The target is the molybdopterin synthase sulfur carrier subunit from Actinomycetes.

Target sequence: MAKVTVRYWAAAKAAAGTAEEPYEAVTLADALDAVRERHPGELTRVLRRCSFLVDSDPVGTRAHETVRLADGGTVEVLPPFAGG

Starting nanobody, numbered sequentially along its chain: QVQLVESGGGLVQAGGSLRLSCAASGRIPDNTALAWFRRAPGKEREFVAAIFVADGSTYYTDSVKGRFTISRDHAKNTVSLQMNSLRPEDTAVYYCAALWIDAETGTLKASWGQGTRVTVSA

Computed backbone of the complex, before any changes:
Amino acid sequence: MAKVTVRYWAAAKAAAGTAEEPYEAVTLADALDAVRERHPGELTRVLRRCSFLVDSDPVGTRAHETVRLADGGTVEVLPPFAGG
Amino acid sequence: QVQLVESGGGLVQAGGSLRLSCAASGRIPDNTALAWFRRAPGKEREFVAAIFVADGSTYYTDSVKGRFTISRDHAKNTVSLQMNSLRPEDTAVYYCAALWIDAETGTLKASWGQGTRVTVSA
Repeated sequence: MAKVTVRYWAAAKAAAGTAEEPYEAVTLADALDAVRERHPGELTRVLRRCSFLVDSDPVGTRAHETVRLADGGTVEVLPPFAGG
Repeated sequence: QVQLVESGGGLVQAGGSLRLSCAASGRIPDNTALAWFRRAPGKEREFVAAIFVADGSTYYTDSVKGRFTISRDHAKNTVSLQMNSLRPEDTAVYYCAALWIDAETGTLKASWGQGTRVTVSA
């Protein structure tokens, strides 16, 4: 288990009702499962369209269950960007 | 492909102001967020502020809201961070970032500057 801070941007922040929250999880998938459990409404809907940075690195095409979290690390939750 | 170069860091007393600038070279896609992150001594890099290229909307972490202003000069291809009412806890290396969704893979990509140091003395 790693202790991480999940930070929410823009629409994700509005949906979460807070800028950031602490979680304990092994992988990004586990952390996002915990986020959905805590926020089953609008944030869960917004998460479907979000991209993520783990320790400031984009997750890219990696399966979330393969993305391991580091103790003291961060997950940035970025909703879709406008542009077309 | 976007290369980012920060400037404007320095030493300032608490309560003072600094303006950071980030010059972008290369094309900035419309689906880009331009952002500032910072890393304080002994801490993880954290988000500070972002501006979305397409609509100009801005977002700030709570600890800087009301004190910092992110802005973009489209003609000069720069993004700036005006930092007012600086506090010692704002001491960090500040990084400019470009974040965009790659059209071919549909995934988030990031480009980072090298950072500019800001020191706020008590």

All structures and binding effects described here are computed predictions, and none has been measured.

## Position 108, asparagine

The first variant changes L to N at position 108, in the binder's CDR3, and is predicted to be severely damaging. In the starting design, the leucine lies against target S51, L53, P58, L78 and F81, a largely nonpolar patch. With asparagine, the binder cannot be placed reliably on the target. A polar amide is probably a poor match for this surface, and the starting design remains the current lead.

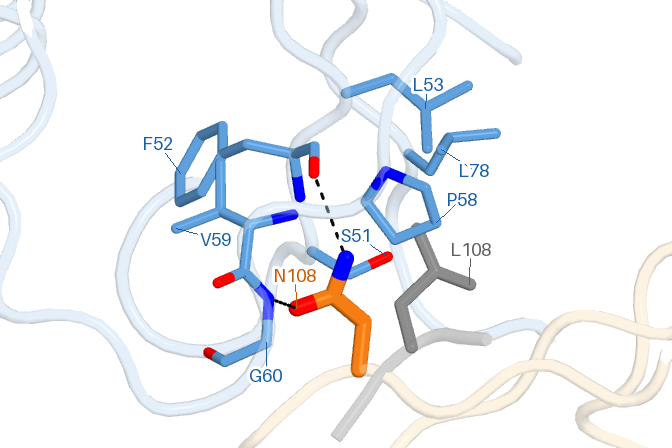
The replacement of L (gray) by N (orange) at position 108, with target residues in blue, including S51, L53, P58 and L78. Throughout, dashed lines are the polar contacts of just the one model drawn; a bond that most other predictions lack is treated as absent in the text.

## Position 31, leucine

Changing N to L at position 31, in CDR1, is predicted to be damaging. The asparagine only grazes target F81, yet the variant yields no dependable binding arrangement. So slight a contact does not explain the loss.

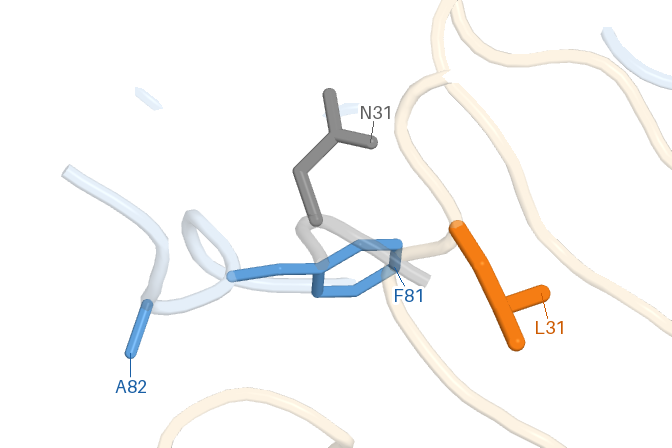
N to L at position 31, overlaid on the earlier design's pose, with target F81 and A82.

## Position 35, threonine

The replacement A to T at position 35, in CDR1, is predicted to be tolerated. Both side chains just reach target W9. Elsewhere, binder F52 gains contact with that tryptophan while binder E46 loses its salt bridge to target R7, changes that may offset each other. Alanine is kept.

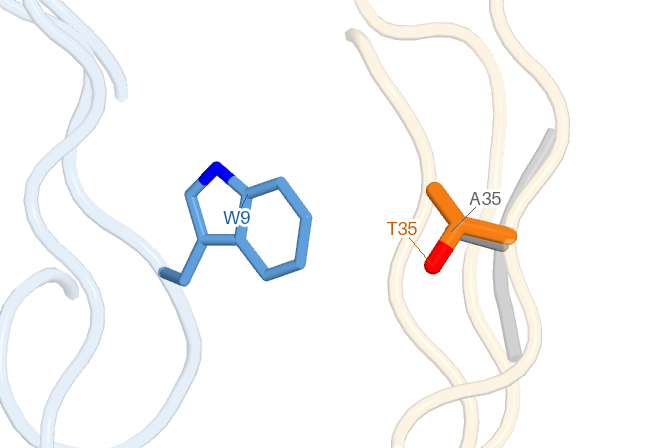
A to T at position 35, beside target W9.

## Position 54, tyrosine

In CDR2, A to Y at position 54 is predicted to be neutral. The tyrosine rests on target A82, as the alanine does, so the larger ring finds no new partner. Binder F52 picks up target W9, but binder D62 loses its salt bridge to target K13. The replacement is not carried forward.

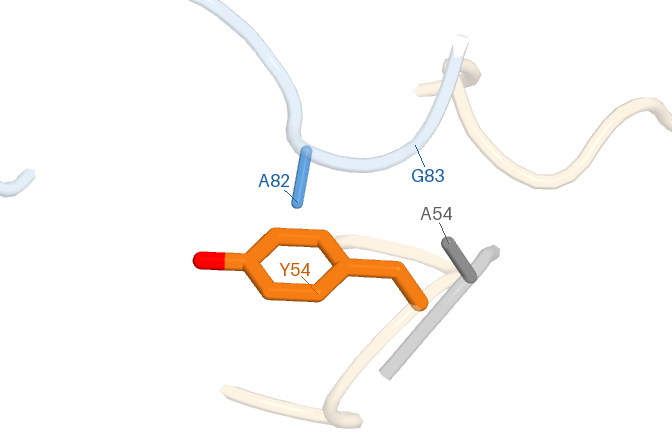
A to Y at position 54, with target A82 and G83.

## Position 30, leucine

Little change is predicted for D to L at position 30, in CDR1. The aspartate brushes target A82, whereas the leucine has no consistent partner, and the salt bridge from binder E46 to target R7 is lost. The position appears too peripheral for a hydrophobic side chain to become usefully buried, and the current lead stands.

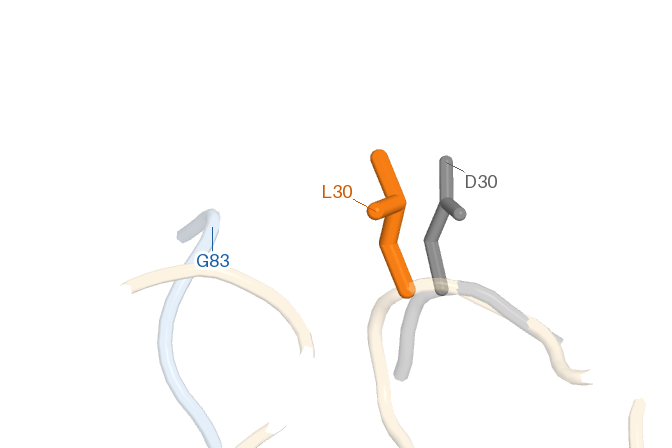
D to L at position 30, shown with target G83.

## Position 54, leucine

A variant with A to L at position 54 is predicted to be tolerated, without benefit. Leucine keeps the alanine's contact with target A82 and adds none of its own. Binder R45 gains a backbone hydrogen bond to target S56 and binder F52 meets target W9, while binder D62 loses its pairing with target K13. The current lead keeps its alanine.

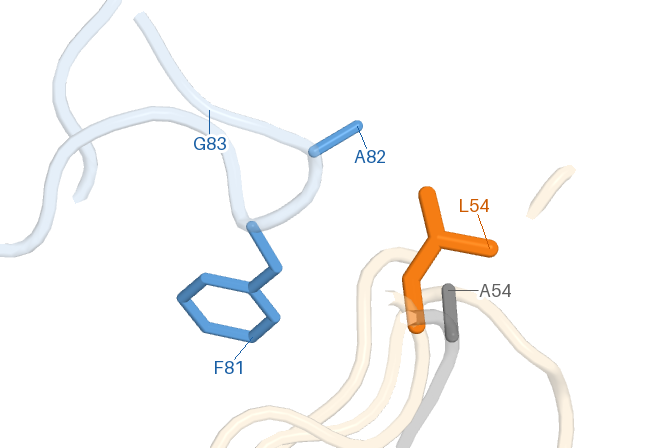
A to L at position 54, with target F81, A82 and G83.

## Position 107, tyrosine

The CDR3 replacement T to Y at position 107 is predicted to be neutral. Either residue lies against the target loop at G60 and T61, which seems to offer an aromatic ring nothing extra. The salt bridge between binder E46 and target R7 is again lost without evident cost. Threonine stays.

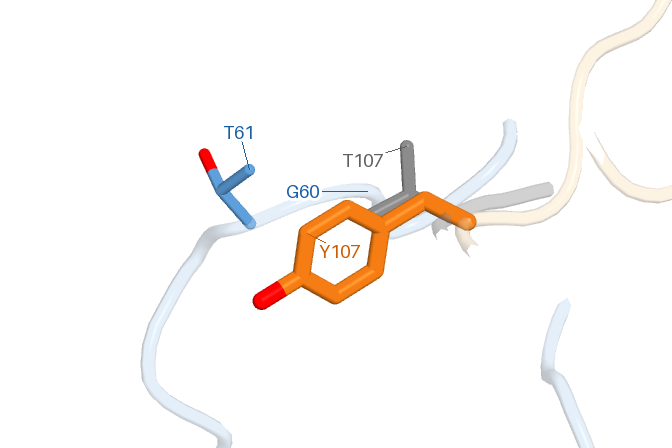
T to Y at position 107, beside target G60 and T61.

## Position 30, asparagine

Changing D to N at position 30 is predicted to be tolerated. The replacement removes a negative charge while preserving shape, and the marginal contact with target A82 lapses. Together with the leucine result, this suggests that the charge matters little here. The starting design is still the current lead.

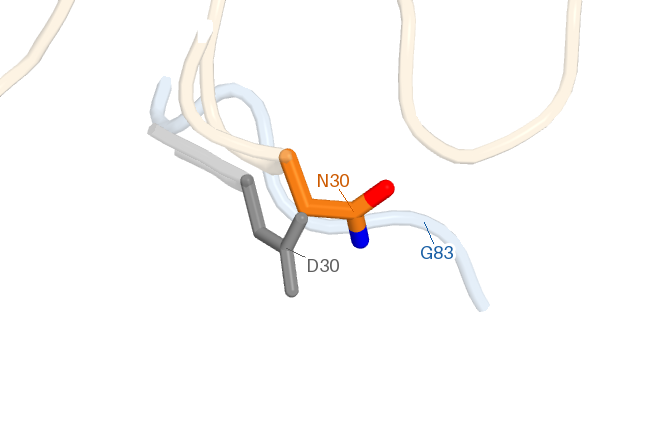
D to N at position 30, shown with target G83.

## Position 101, arginine

A damaging effect is predicted for I to R at position 101, in CDR3. The isoleucine makes only glancing contact with target S51, and the arginine forms a hydrogen bond to it, while binder D62 loses its salt bridge to target K13. One new hydrogen bond may not repay the cost of drawing a charged group out of water near nonpolar surface. The variant is set aside.

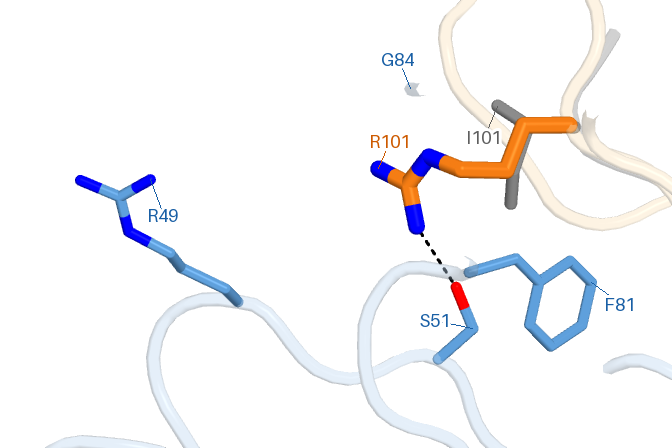
I to R at position 101, with target R49, S51, F81 and G84.

## Position 59, aspartate

The replacement Y to D at position 59, in CDR2, is predicted to be advantageous. The tyrosine lies across target Y8, W9, A10 and K13 and forms a hydrogen bond to the backbone of target Y8. Aspartate exchanges these contacts for a salt bridge to K13, on a target helix.

Binder F52 also gains contact with target W9. Meanwhile, binder E46 and D62 lose their salt bridges to target R7 and K13, respectively, and binder T107 parts from target T61. Position 59 may be a better place than position 62 from which to pair with the lysine, enough so to outweigh the lost contacts. This variant becomes the current lead, and D59 is carried forward.

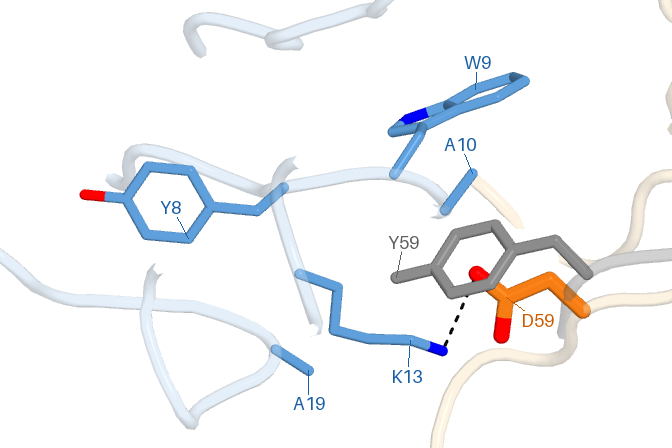
Y to D at position 59, with target Y8, W9, A10 and K13.

## Position 110, phenylalanine

On the new lead, A to F at position 110, in CDR3, is predicted to be strongly damaging. Both residues touch target P58, but binder L99, T107 and L108 lose their respective contacts with target L53, G60 and S51. The bulky ring plausibly pushes CDR3 out of its close fit.

Binder D62 also comes near the like-charged target E20. A new backbone hydrogen bond from binder R45 to target S56 and a contact between binder F52 and target A10 do not compensate, so alanine is retained.

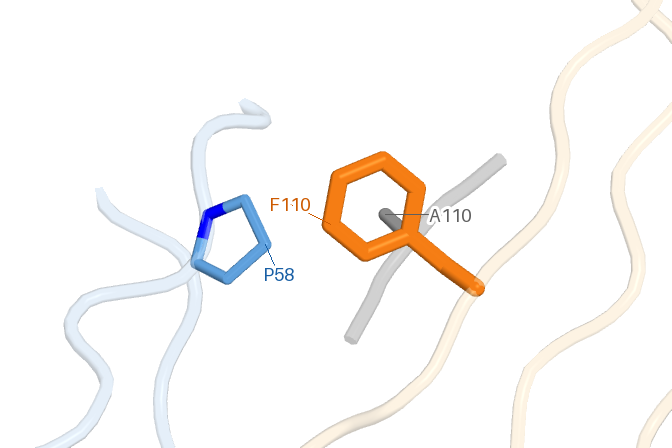
A to F at position 110, beside target P58.

## Position 108, isoleucine

Changing L to I at position 108 is predicted to be damaging. In the current lead, the leucine meets target S51, L53, P58 and L78. Isoleucine keeps the first three but touches target F81 in place of L78, and binder R45 gains a backbone hydrogen bond to target S56. Because the isomers are alike in size and hydrophobicity, the patch appears sensitive to where the side chain branches. Leucine stays.

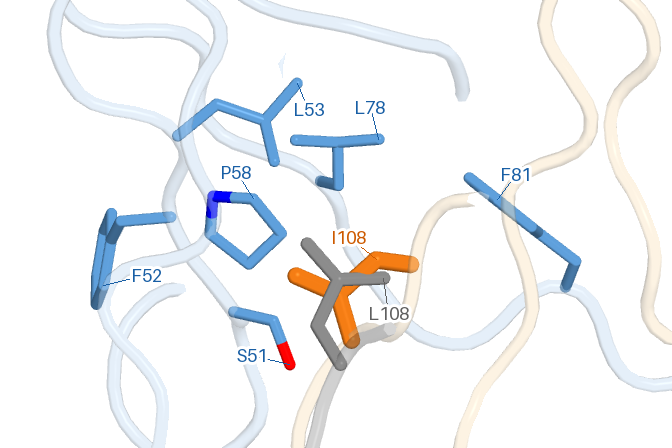
L to I at position 108, among target S51, L53, P58, L78 and F81.

## Position 54, phenylalanine

No appreciable change is predicted for A to F at position 54. In the current lead, the alanine has no persistent contact with the target, whereas phenylalanine reaches target A82 and G83. These small residues near the chain end probably offer little surface to bury, and the replacement is not adopted.

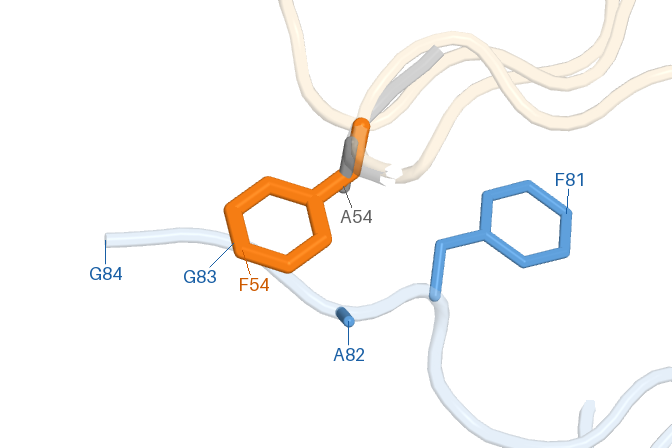
A to F at position 54, with target F81, A82, G83 and G84.

## Position 108, tryptophan

The variant carrying L to W at position 108 is predicted to be severely damaging. Where leucine fits against target S51, L53, P58 and L78, tryptophan leaves the modelled complex without a reliable arrangement. The indole is probably too large for the site, despite its hydrophobicity. The current lead is unchanged.

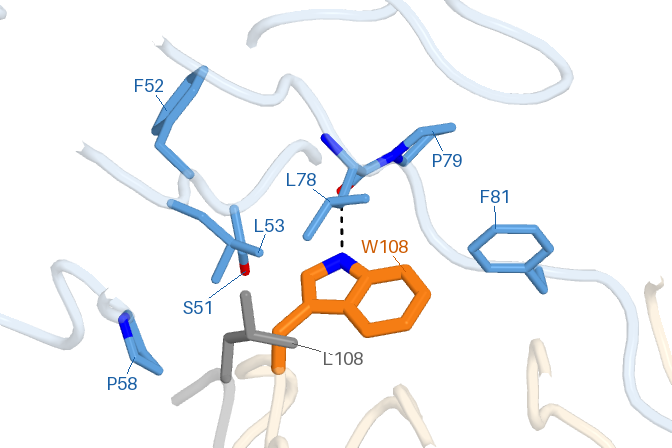
L to W at position 108, with target S51, L53, P58, L78 and F81.

## Position 33, serine

In CDR1, A to S at position 33 is predicted to be highly damaging. Serine preserves the alanine's contact with target F81, and the only contact lost is between binder F52 and target W9. Burying a hydroxyl against an aromatic ring may be costly, although the contacts do not fully account for so large an effect. Alanine is kept.

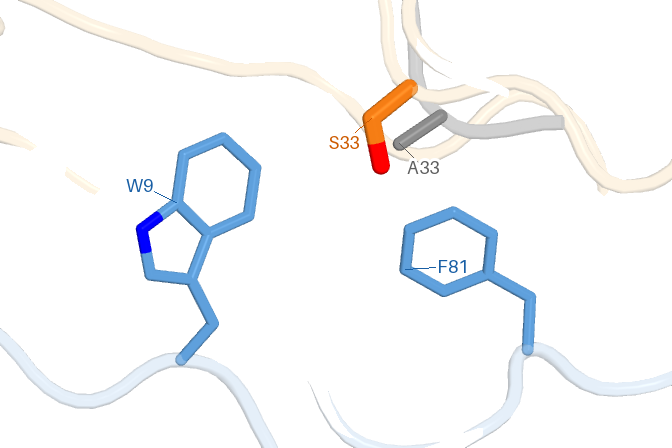
A to S at position 33, with target W9 and F81.

## Position 54, tryptophan

Changing A to W at position 54 is predicted to be advantageous. The alanine lacks a stable partner, while tryptophan lies against target F81 and A82. Binder F52 gives up target F81 and gains target A10 and P79, and binder F37, in the framework, gains target L53.

The broad indole may take over part of the aromatic contact and let its neighbors settle more closely. This variant becomes the current lead, carrying both W54 and D59.

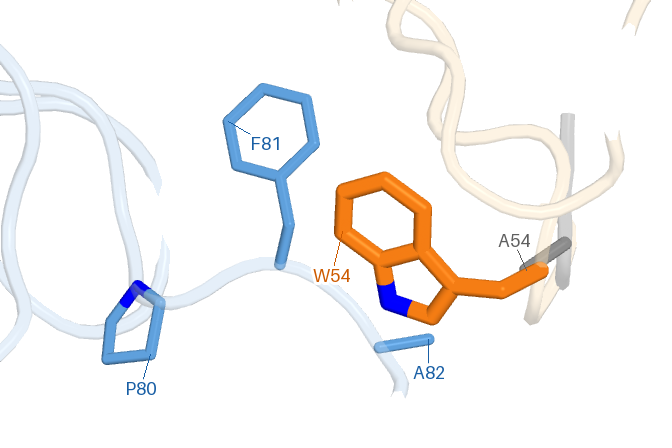
A to W at position 54, beside target P80, F81 and A82.

## Position 54, tyrosine in place of tryptophan

Against this lead, W to Y at position 54 is predicted to be damaging. Tyrosine still touches target F81 and A82 and adds G83. However, binder F52 returns from target P79 to F81, binder F37 loses target L53, and binder I101 loses target F81. Merely reaching target F81 therefore seems insufficient, and the benefit of tryptophan may lie in the surrounding packing it supports. Tryptophan is retained.

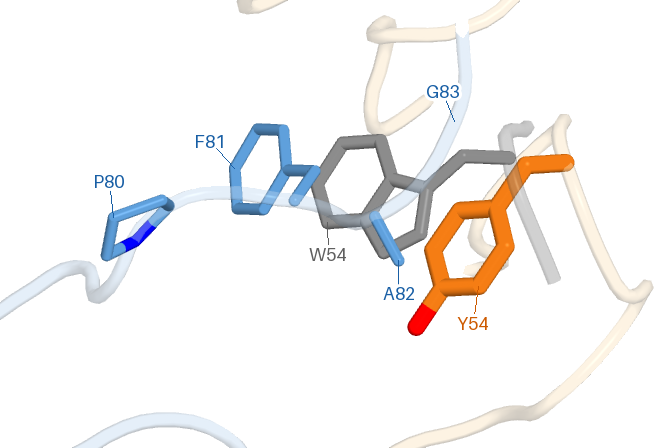
W to Y at position 54, with target P80, F81, A82 and G83.

## Position 108, serine

A strongly damaging effect is predicted for L to S at position 108. The leucine's packing against target S51, L53, P58, L78 and F81 gives way to a backbone hydrogen bond with target S51 and a hydrogen bond to the backbone of target F52. Binder F37 also loses target L53, and the binder's own F52 loses target A10 and P79. Polar bonds apparently cannot substitute for filling this nonpolar site, and the current lead stands.

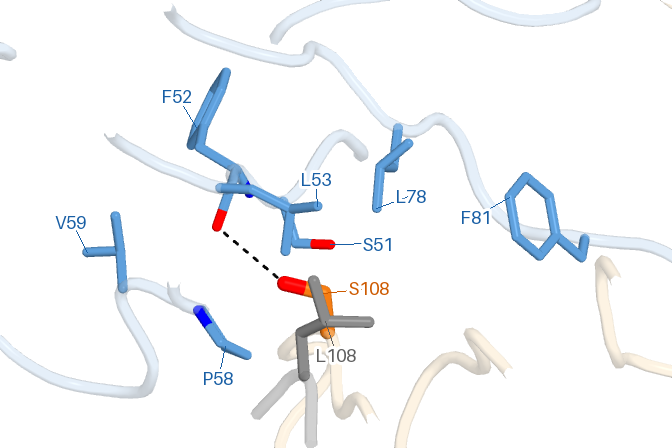
L to S at position 108, with target S51, F52, L53, P58 and L78.

## The final design and the target's preferences

The best design overall combines Y to D at position 59 with A to W at position 54. It is predicted to bind far better than the starting nanobody, although confidence in its modelled interface is moderate.

Final sequence: QVQLVESGGGLVQAGGSLRLSCAASGRIPDNTALAWFRRAPGKEREFVAAIFVWDGSTDYTDSVKGRFTISRDHAKNTVSLQMNSLRPEDTAVYYCAALWIDAETGTLKASWGQGTRVTVSA

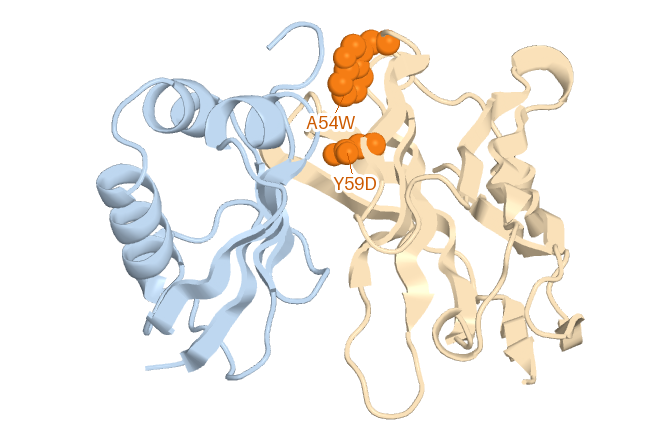
The whole final complex, with the target in pale blue, the binder in pale orange and the side chains that differ from the start as orange spheres.

The predictions favor a closely fitted nonpolar interface. Binder F37, F47, A50, F52 and L99 gather around target W9, although none of them is tested by replacement. Binder position 108 covers target S51, L53, P58, L78 and F81, and it favors leucine: isoleucine fares worse, and asparagine, serine and tryptophan far worse. In CDR2, the predictions favor aspartate at position 59, which in the final model pairs with target K13 and forms a hydrogen bond to the backbone of target A10. At position 54 they favor tryptophan against target F81 and A82, with no comparable gain from leucine, phenylalanine or tyrosine.

Binder positions 33 and 110 are predicted to do best as small, nonpolar alanines, facing target F81 and P58, respectively. The changes to avoid, beyond replacing binder L108, are a hydroxyl at 33, a bulky ring at 110, arginine at 101 and leucine at 31. Binder positions 30, 35 and 107 accept the replacements tried, but with no predicted gain in binding.